# Redesigning a nanobody against a MarR-type protein

Our target was an HTH MarR-type domain-containing protein from Actinomycetota, possibly just one domain of it. The site in question lay mostly on helices, with a few strand and loop residues alongside.

The target sequence: MNDTDVVTAWRQLLAQHATIVCALERELHDKHDLGVSEFEVLDRMAEGVCRSPGGGFRVQELAECVHLSQSALSRLIARLEKDGLVVRSLCEDDRRGVYVSLTPKGRDAHAEAQPTHRAVLGKHL

The starting nanobody: EVQLVESGGGVVQPGGSLRLSCAASGFTISNAALYWYRQAAGIERELIARIDEEDIAEYVDSVKGRFTISRDNSENTMYLQMNSLRAEDTGLYYCAAEEYLEGGNNINYYWGQGTLVTVSS

The two are predicted to dock like this:
Amino acid sequence: MNDTDVVTAWRQLLAQHATIVCALERELHDKHDLGVSEFEVLDRMAEGVCRSPGGGFRVQELAECVHLSQSALSRLIARLEKDGLVVRSLCEDDRRGVYVSLTPKGRDAHAEAQPTHRAVLGKHL
Amino acid sequence: EVQLVESGGGVVQPGGSLRLSCAASGFTISNAALYWYRQAAGIERELIARIDEEDIAEYVDSVKGRFTISRDNSENTMYLQMNSLRAEDTGLYYCAAEEYLEGGNNINYYWGQGTLVTVSS
Repeated sequence: MNDTDVVTAWRQLLAQHATIVCALERELHDKHDLGVSEFEVLDRMAEGVCRSPGGGFRVQELAECVHLSQSALSRLIARLEKDGLVVRSLCEDDRRGVYVSLTPKGRDAHAEAQPTHRAVLGKHL
Repeated sequence: EVQLVESGGGVVQPGGSLRLSCAASGFTISNAALYWYRQAAGIERELIARIDEEDIAEYVDSVKGRFTISRDNSENTMYLQMNSLRAEDTGLYYCAAEEYLEGGNNINYYWGQGTLVTVSS
């Protein structure tokens, strides 16, 4: 693939991503009062990938999974915690550590929004 | 070597006030988000207040209008002013910090040991 073809492919990827994110923001906000990033965090936590052996998620590990800076993710987590969707807790295996996990309300919010998220993705991918 | 030390807890009657302090050592609080949590007996620890590195404060509904979080970077200390205290405010109060490093690419977490607040008639 030459340089022109690589740049064209990159711009097409950016355009597709922007279209999908715009649709997700609209549908998740209108139907579930959630932003795309908020849902993506809930979705990754519900999936359990990147969970530490102690049963929760450190902000560092979760940030890598959702492709956010740690400070951006920390602020997003604080909003979710304020709304009662996640909670910070101590891990048995790391007495100095702070972990984030879903509350029952957070699991319910995720379950209600997931079909909307998957439907939007199915239309565009 | 990093410590967060809470103080100012005690016994107070309903309607009373207390001011909690959280003194930090081993790091500077200027680039940290700072938190107060409380834990009543038999209940999970709950967030009650947060102040970010730009001094934007947020509260859960149960304490909004009654509690004020603040920080003094020159004293490396944060505070929680608690007014109009109620019996349900009884619990162990913890301060916590998220220290941002490398422009937010790395975060250290620190927890205090807690200070007891008892609101009894």

Every structure and ranking here came from computation, and no affinity was measured. Numbering ran sequentially along each chain, without an antibody scheme. The starting nanobody, our first working design, could not be placed confidently on the target.

## L101I + G104Y

We began with two CDR3 replacements, at positions with no assignable contacts. The variant ranked lower and was dropped. It still lacked a reliable pose, so contacts offered no explanation.

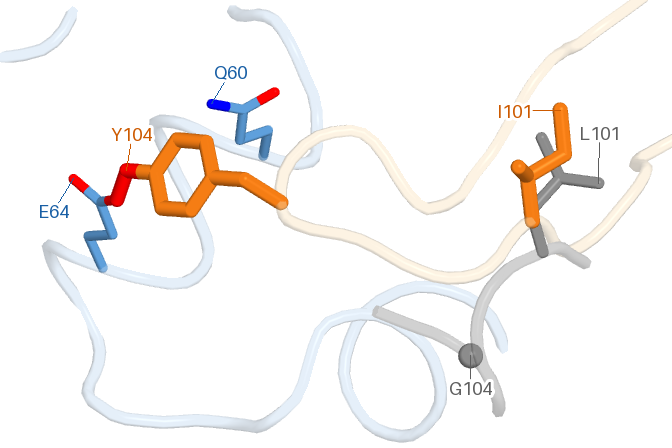
L101I + G104Y near target Q60 and E64, with the old binder laid onto the new pose (old side chains gray, new ones orange, target residues blue). Dashes in these pictures mark polar contacts in a single prediction; a bond that most other predictions lack is treated as absent in the text.

## E58L

In CDR2, a glutamate with no known partner became leucine. By the model, this variant was more likely to bind, and it became the working design. A pose emerged, with L58 against target K82, plausibly because leucine suited the lysine's hydrocarbon stem.

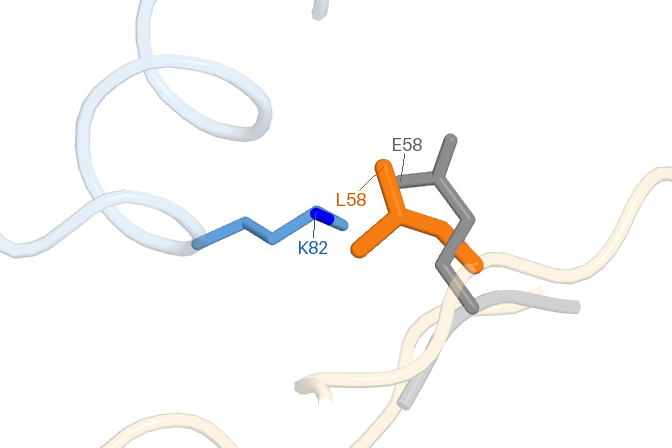
E58L beside target K82.

## Y109W + Y110D

Back in CDR3, Y109 lay against target V59, R96 and V98 and shared a backbone hydrogen bond with R96, which Y110 also touched. Replacing both ranked far lower. No dependable pose remained; losing the ring against the arginine may have mattered, but the two replacements were not separated here.

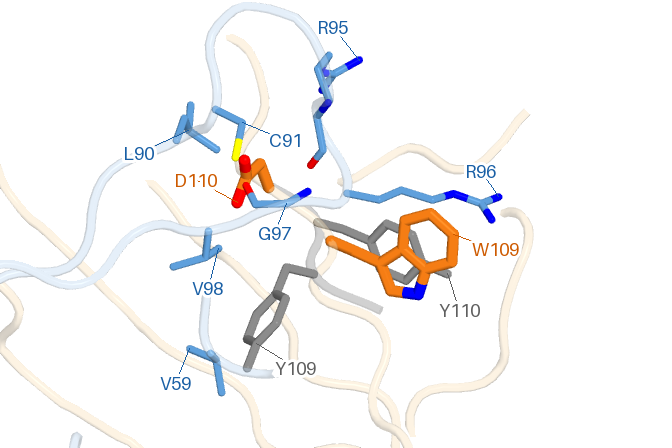
Y109W + Y110D laid onto the earlier pose, near target V59, L90, R96 and V98.

## Y59F

Binder Y59, in CDR2, only grazed target K82. Removing its hydroxyl left the ranking essentially unchanged, so tyrosine stayed. Phenylalanine made the same glancing contact, suggesting that the hydroxyl contributed little.

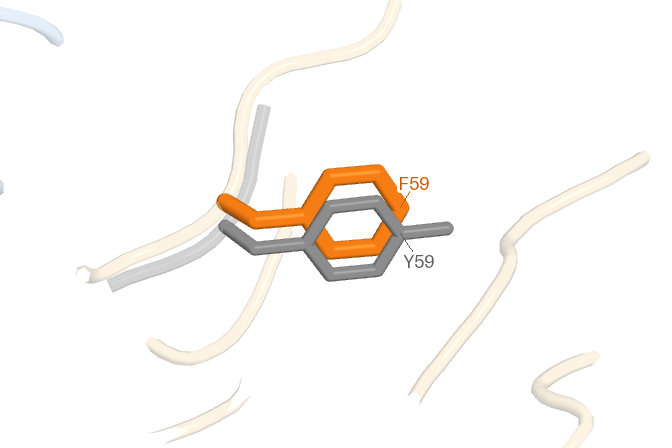
Y59F, with no target residue near enough to draw.

## L58D + Y109F

This pair altered L58, which rested on target K82, and Y109, which met target V59, R96 and V98. The variant ranked about level and was not kept.

D58 formed a salt bridge with K82, while binder D61 lost its own. F109 touched target R88 and V98 without the backbone bond to R96. Binder Y100 gained a hydrogen bond to target S74, and G104 lost its backbone bond to target S71. Gains and losses may have cancelled.

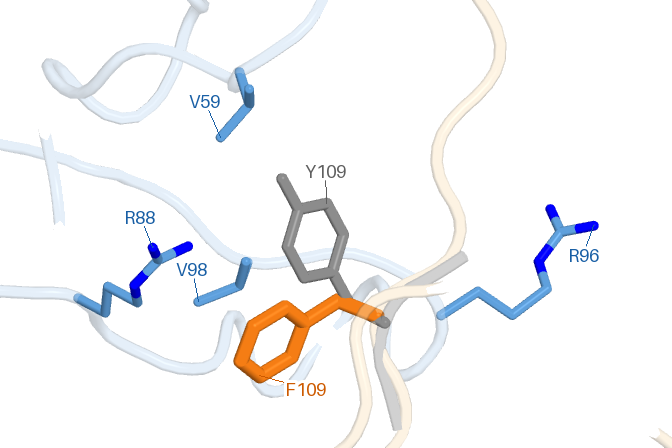
Y109F among target V59, R88, R96 and V98.

## I107D

Next, CDR3's I107, which leaned on target Q70, became aspartate. The model judged binding far less likely and could no longer place the nanobody. A short, charged side chain was probably a poor substitute for nonpolar packing.

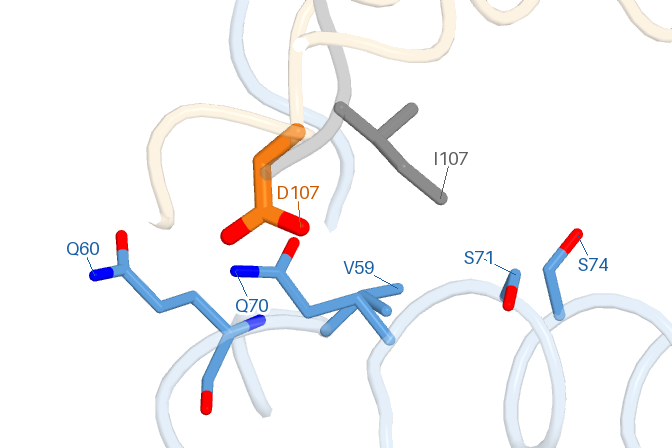
I107D laid onto the earlier pose, near target V59, Q60, Q70, S71 and S74.

## Y35T + L58V

CDR1's Y35 lay against target R88 and hydrogen-bonded to it, while L58 met target K82. With both shortened, the variant ranked lower. Neither new residue held a steady contact, perhaps for lack of reach. Binder D61 also lost its salt bridge to K82, and binder R50 came near the likewise positive R88.

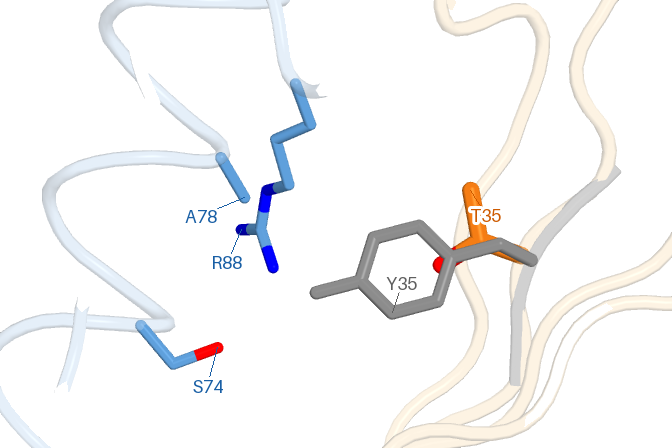
Y35T with target S74, A78 and R88.

## N108Y + Y109H

Here the replacements fell on N108, which brushed target R96, and Y109, with its contacts to target V59, R96 and V98. The result ranked far lower. Its pose was uncertain; extra bulk at 108 or a smaller, more polar ring at 109 could have been responsible.

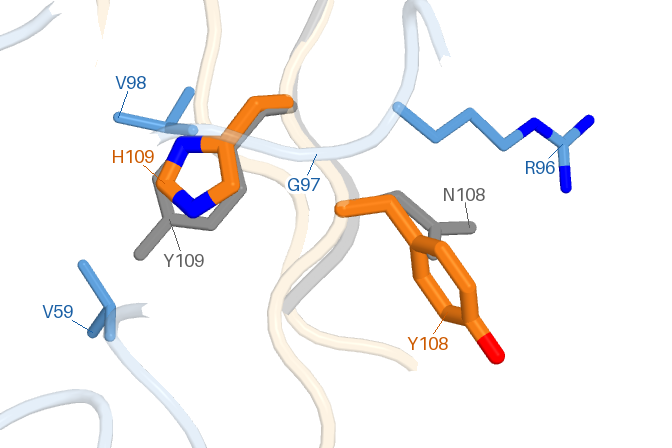
N108Y + Y109H laid onto the earlier pose, near target V59, R96, G97 and V98.

## N106D + Y109W

CDR3's N106 only skimmed target Q70, and Y109 still lay on target V59, R96 and V98. This variant ranked higher, and both replacements joined E58L in the working design.

D106 lightly touched target Q60 and Q70. W109 covered target R88 and V98 and kept the backbone bond to R96. L58 now reached target A78, and Y100 met target Q70 and hydrogen-bonded to S74, although G104 lost its bond to target S71. The broad indole may have suited arginine and valine, though neither replacement was tested alone. Tryptophan was evidently tolerated here, casting suspicion on Y110D in the earlier pair.

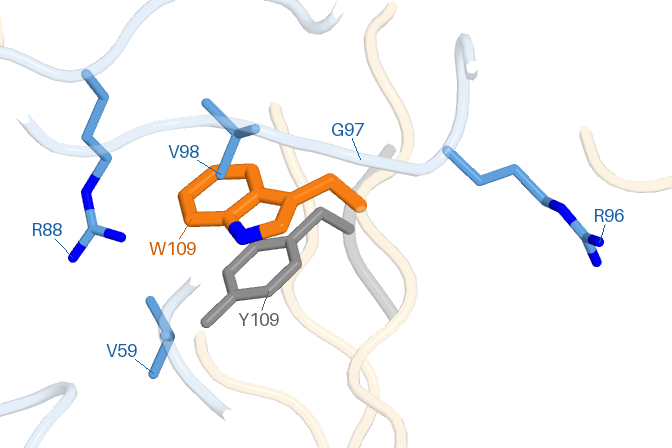
Y109W among target V59, R88, R96, G97 and V98.

## Y100E

Binder Y100 now spread across target Q70, S71 and S74, hydrogen-bonding to the last. Glutamate made binding less likely, by the model. It kept only a faint contact with S71, so the ring's coverage and its hydroxyl had probably been useful.

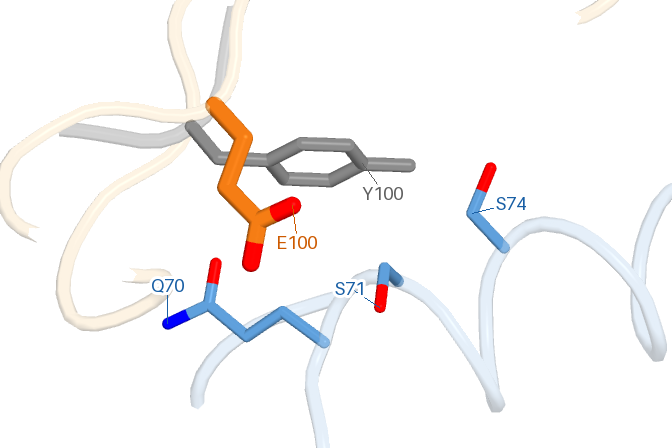
Y100E beside target Q70, S71 and S74.

## Y35N

By this stage, binder Y35 hydrogen-bonded to target S74 and R88 and rested against the arginine. With asparagine there, the variant ranked far lower. The pose became unreliable; like threonine earlier, asparagine was presumably too short to do tyrosine's job.

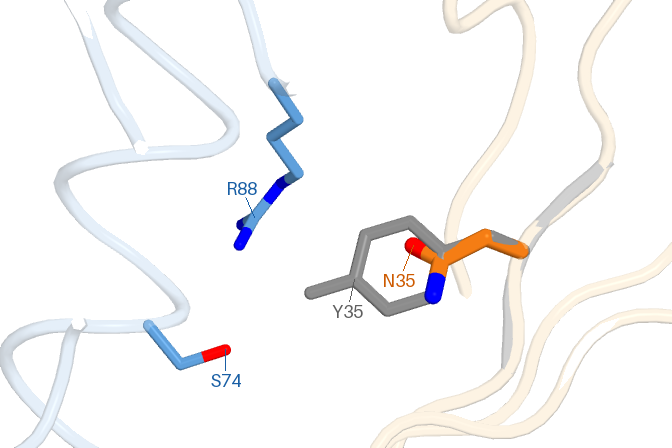
Y35N laid onto the earlier pose, near target S74 and R88.

## Y59E

Binder Y59, still just grazing target K82, became glutamate. The variant ranked higher and took over as the working design.

E59 itself scarcely touched K82, and the gains appeared elsewhere in CDR2: E53 hydrogen-bonded to target S71, E54 formed a salt bridge with target R75, and I56 settled against that arginine. The effect seemed indirect, perhaps through loop positioning or added negative charge near a basic surface.

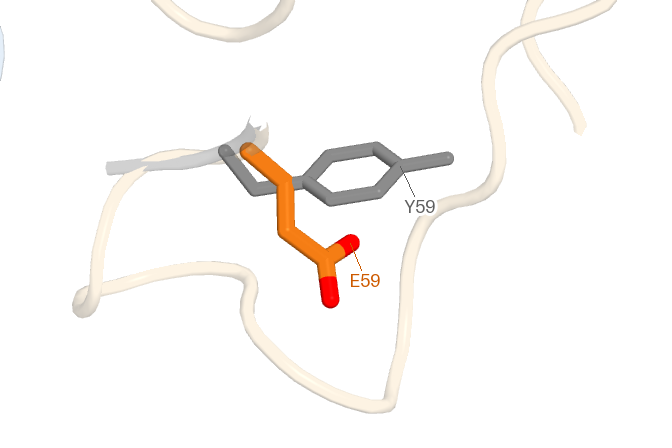
Y59E, with no target residue within drawing distance.

## I56W + W109M

I56 sat against target R75, while W109 covered target R88 and V98 and bonded to R96's backbone. Replacing them together left the nanobody far less likely to bind, by the model.

W56 merely brushed target R79. M109 kept V98 and the backbone bond but lost R88, and binder R45 picked up target L90. Losing packing on two arginines probably hurt, though each replacement's share was unclear.

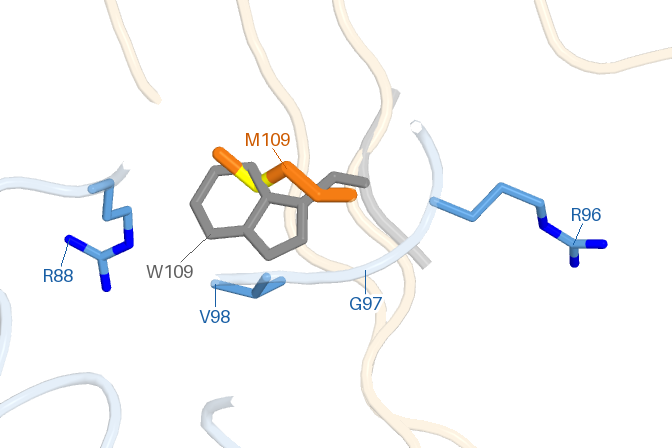
W109M with target R88, R96, G97 and V98.

## E98S + N105H

In CDR3, binder E98 hydrogen-bonded to target S74, and N105 lightly touched target Q60 and Q70. The double replacement ranked far lower. It gave no trustworthy pose; serine may have fallen short of S74, but histidine could also have interfered.

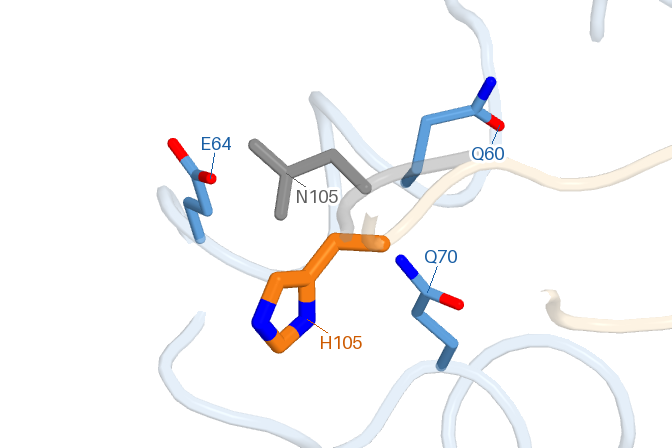
N105H laid onto the earlier pose, near target Q60, E64 and Q70.

## L58D

Binder L58, now lying across target A78, R79 and K82, became aspartate, this time alone. The variant ranked far lower, so leucine stayed.

D58 touched K82 and formed a salt bridge with it, but gave up A78 and R79. Binder E53 and E54 lost their bonds to target S71 and R75, although binder R50 no longer sat near the like-charged target R88. The same replacement had ranked level alongside Y109F, perhaps because that earlier design had fewer CDR2 contacts to lose.

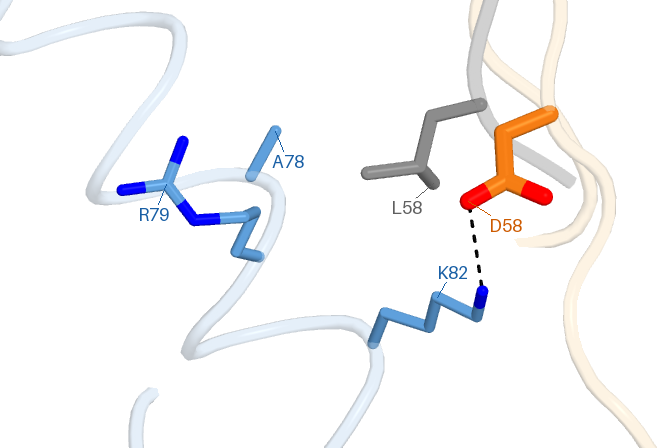
L58D beside target A78, R79 and K82.

## E58L + Y59E + N106D + Y109W

The best design carried these four replacements. It ranked far higher than the start, with a moderately confident predicted interface.

Its sequence: EVQLVESGGGVVQPGGSLRLSCAASGFTISNAALYWYRQAAGIERELIARIDEEDIALEVDSVKGRFTISRDNSENTMYLQMNSLRAEDTGLYYCAAEEYLEGGNDINWYWGQGTLVTVSS

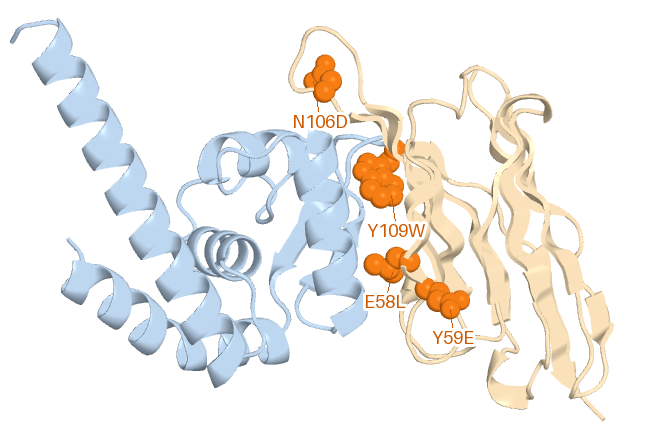
The final complex, with the target pale blue, the binder pale orange and the side chains of E58L + Y59E + N106D + Y109W as orange spheres.

So what did this target want? The predictions favored aromatic side chains: tyrosine at binder 35 for target S74 and R88, tyrosine at 100 for target Q70, S71 and S74, and a large ring at 109 against target R88 and V98, probably supported by Y110 on target R96. They favored nonpolar packing from leucine at 58 and isoleucine at 107. Acidic residues suited peripheral position 59 and, in combination, 106, while binder D52, E54 and D61 paired with target R75 and K82.

The things to avoid were shortening Y35 and trading the packing at 58, 100 or 107 for negative charge, even against a site this rich in basic residues.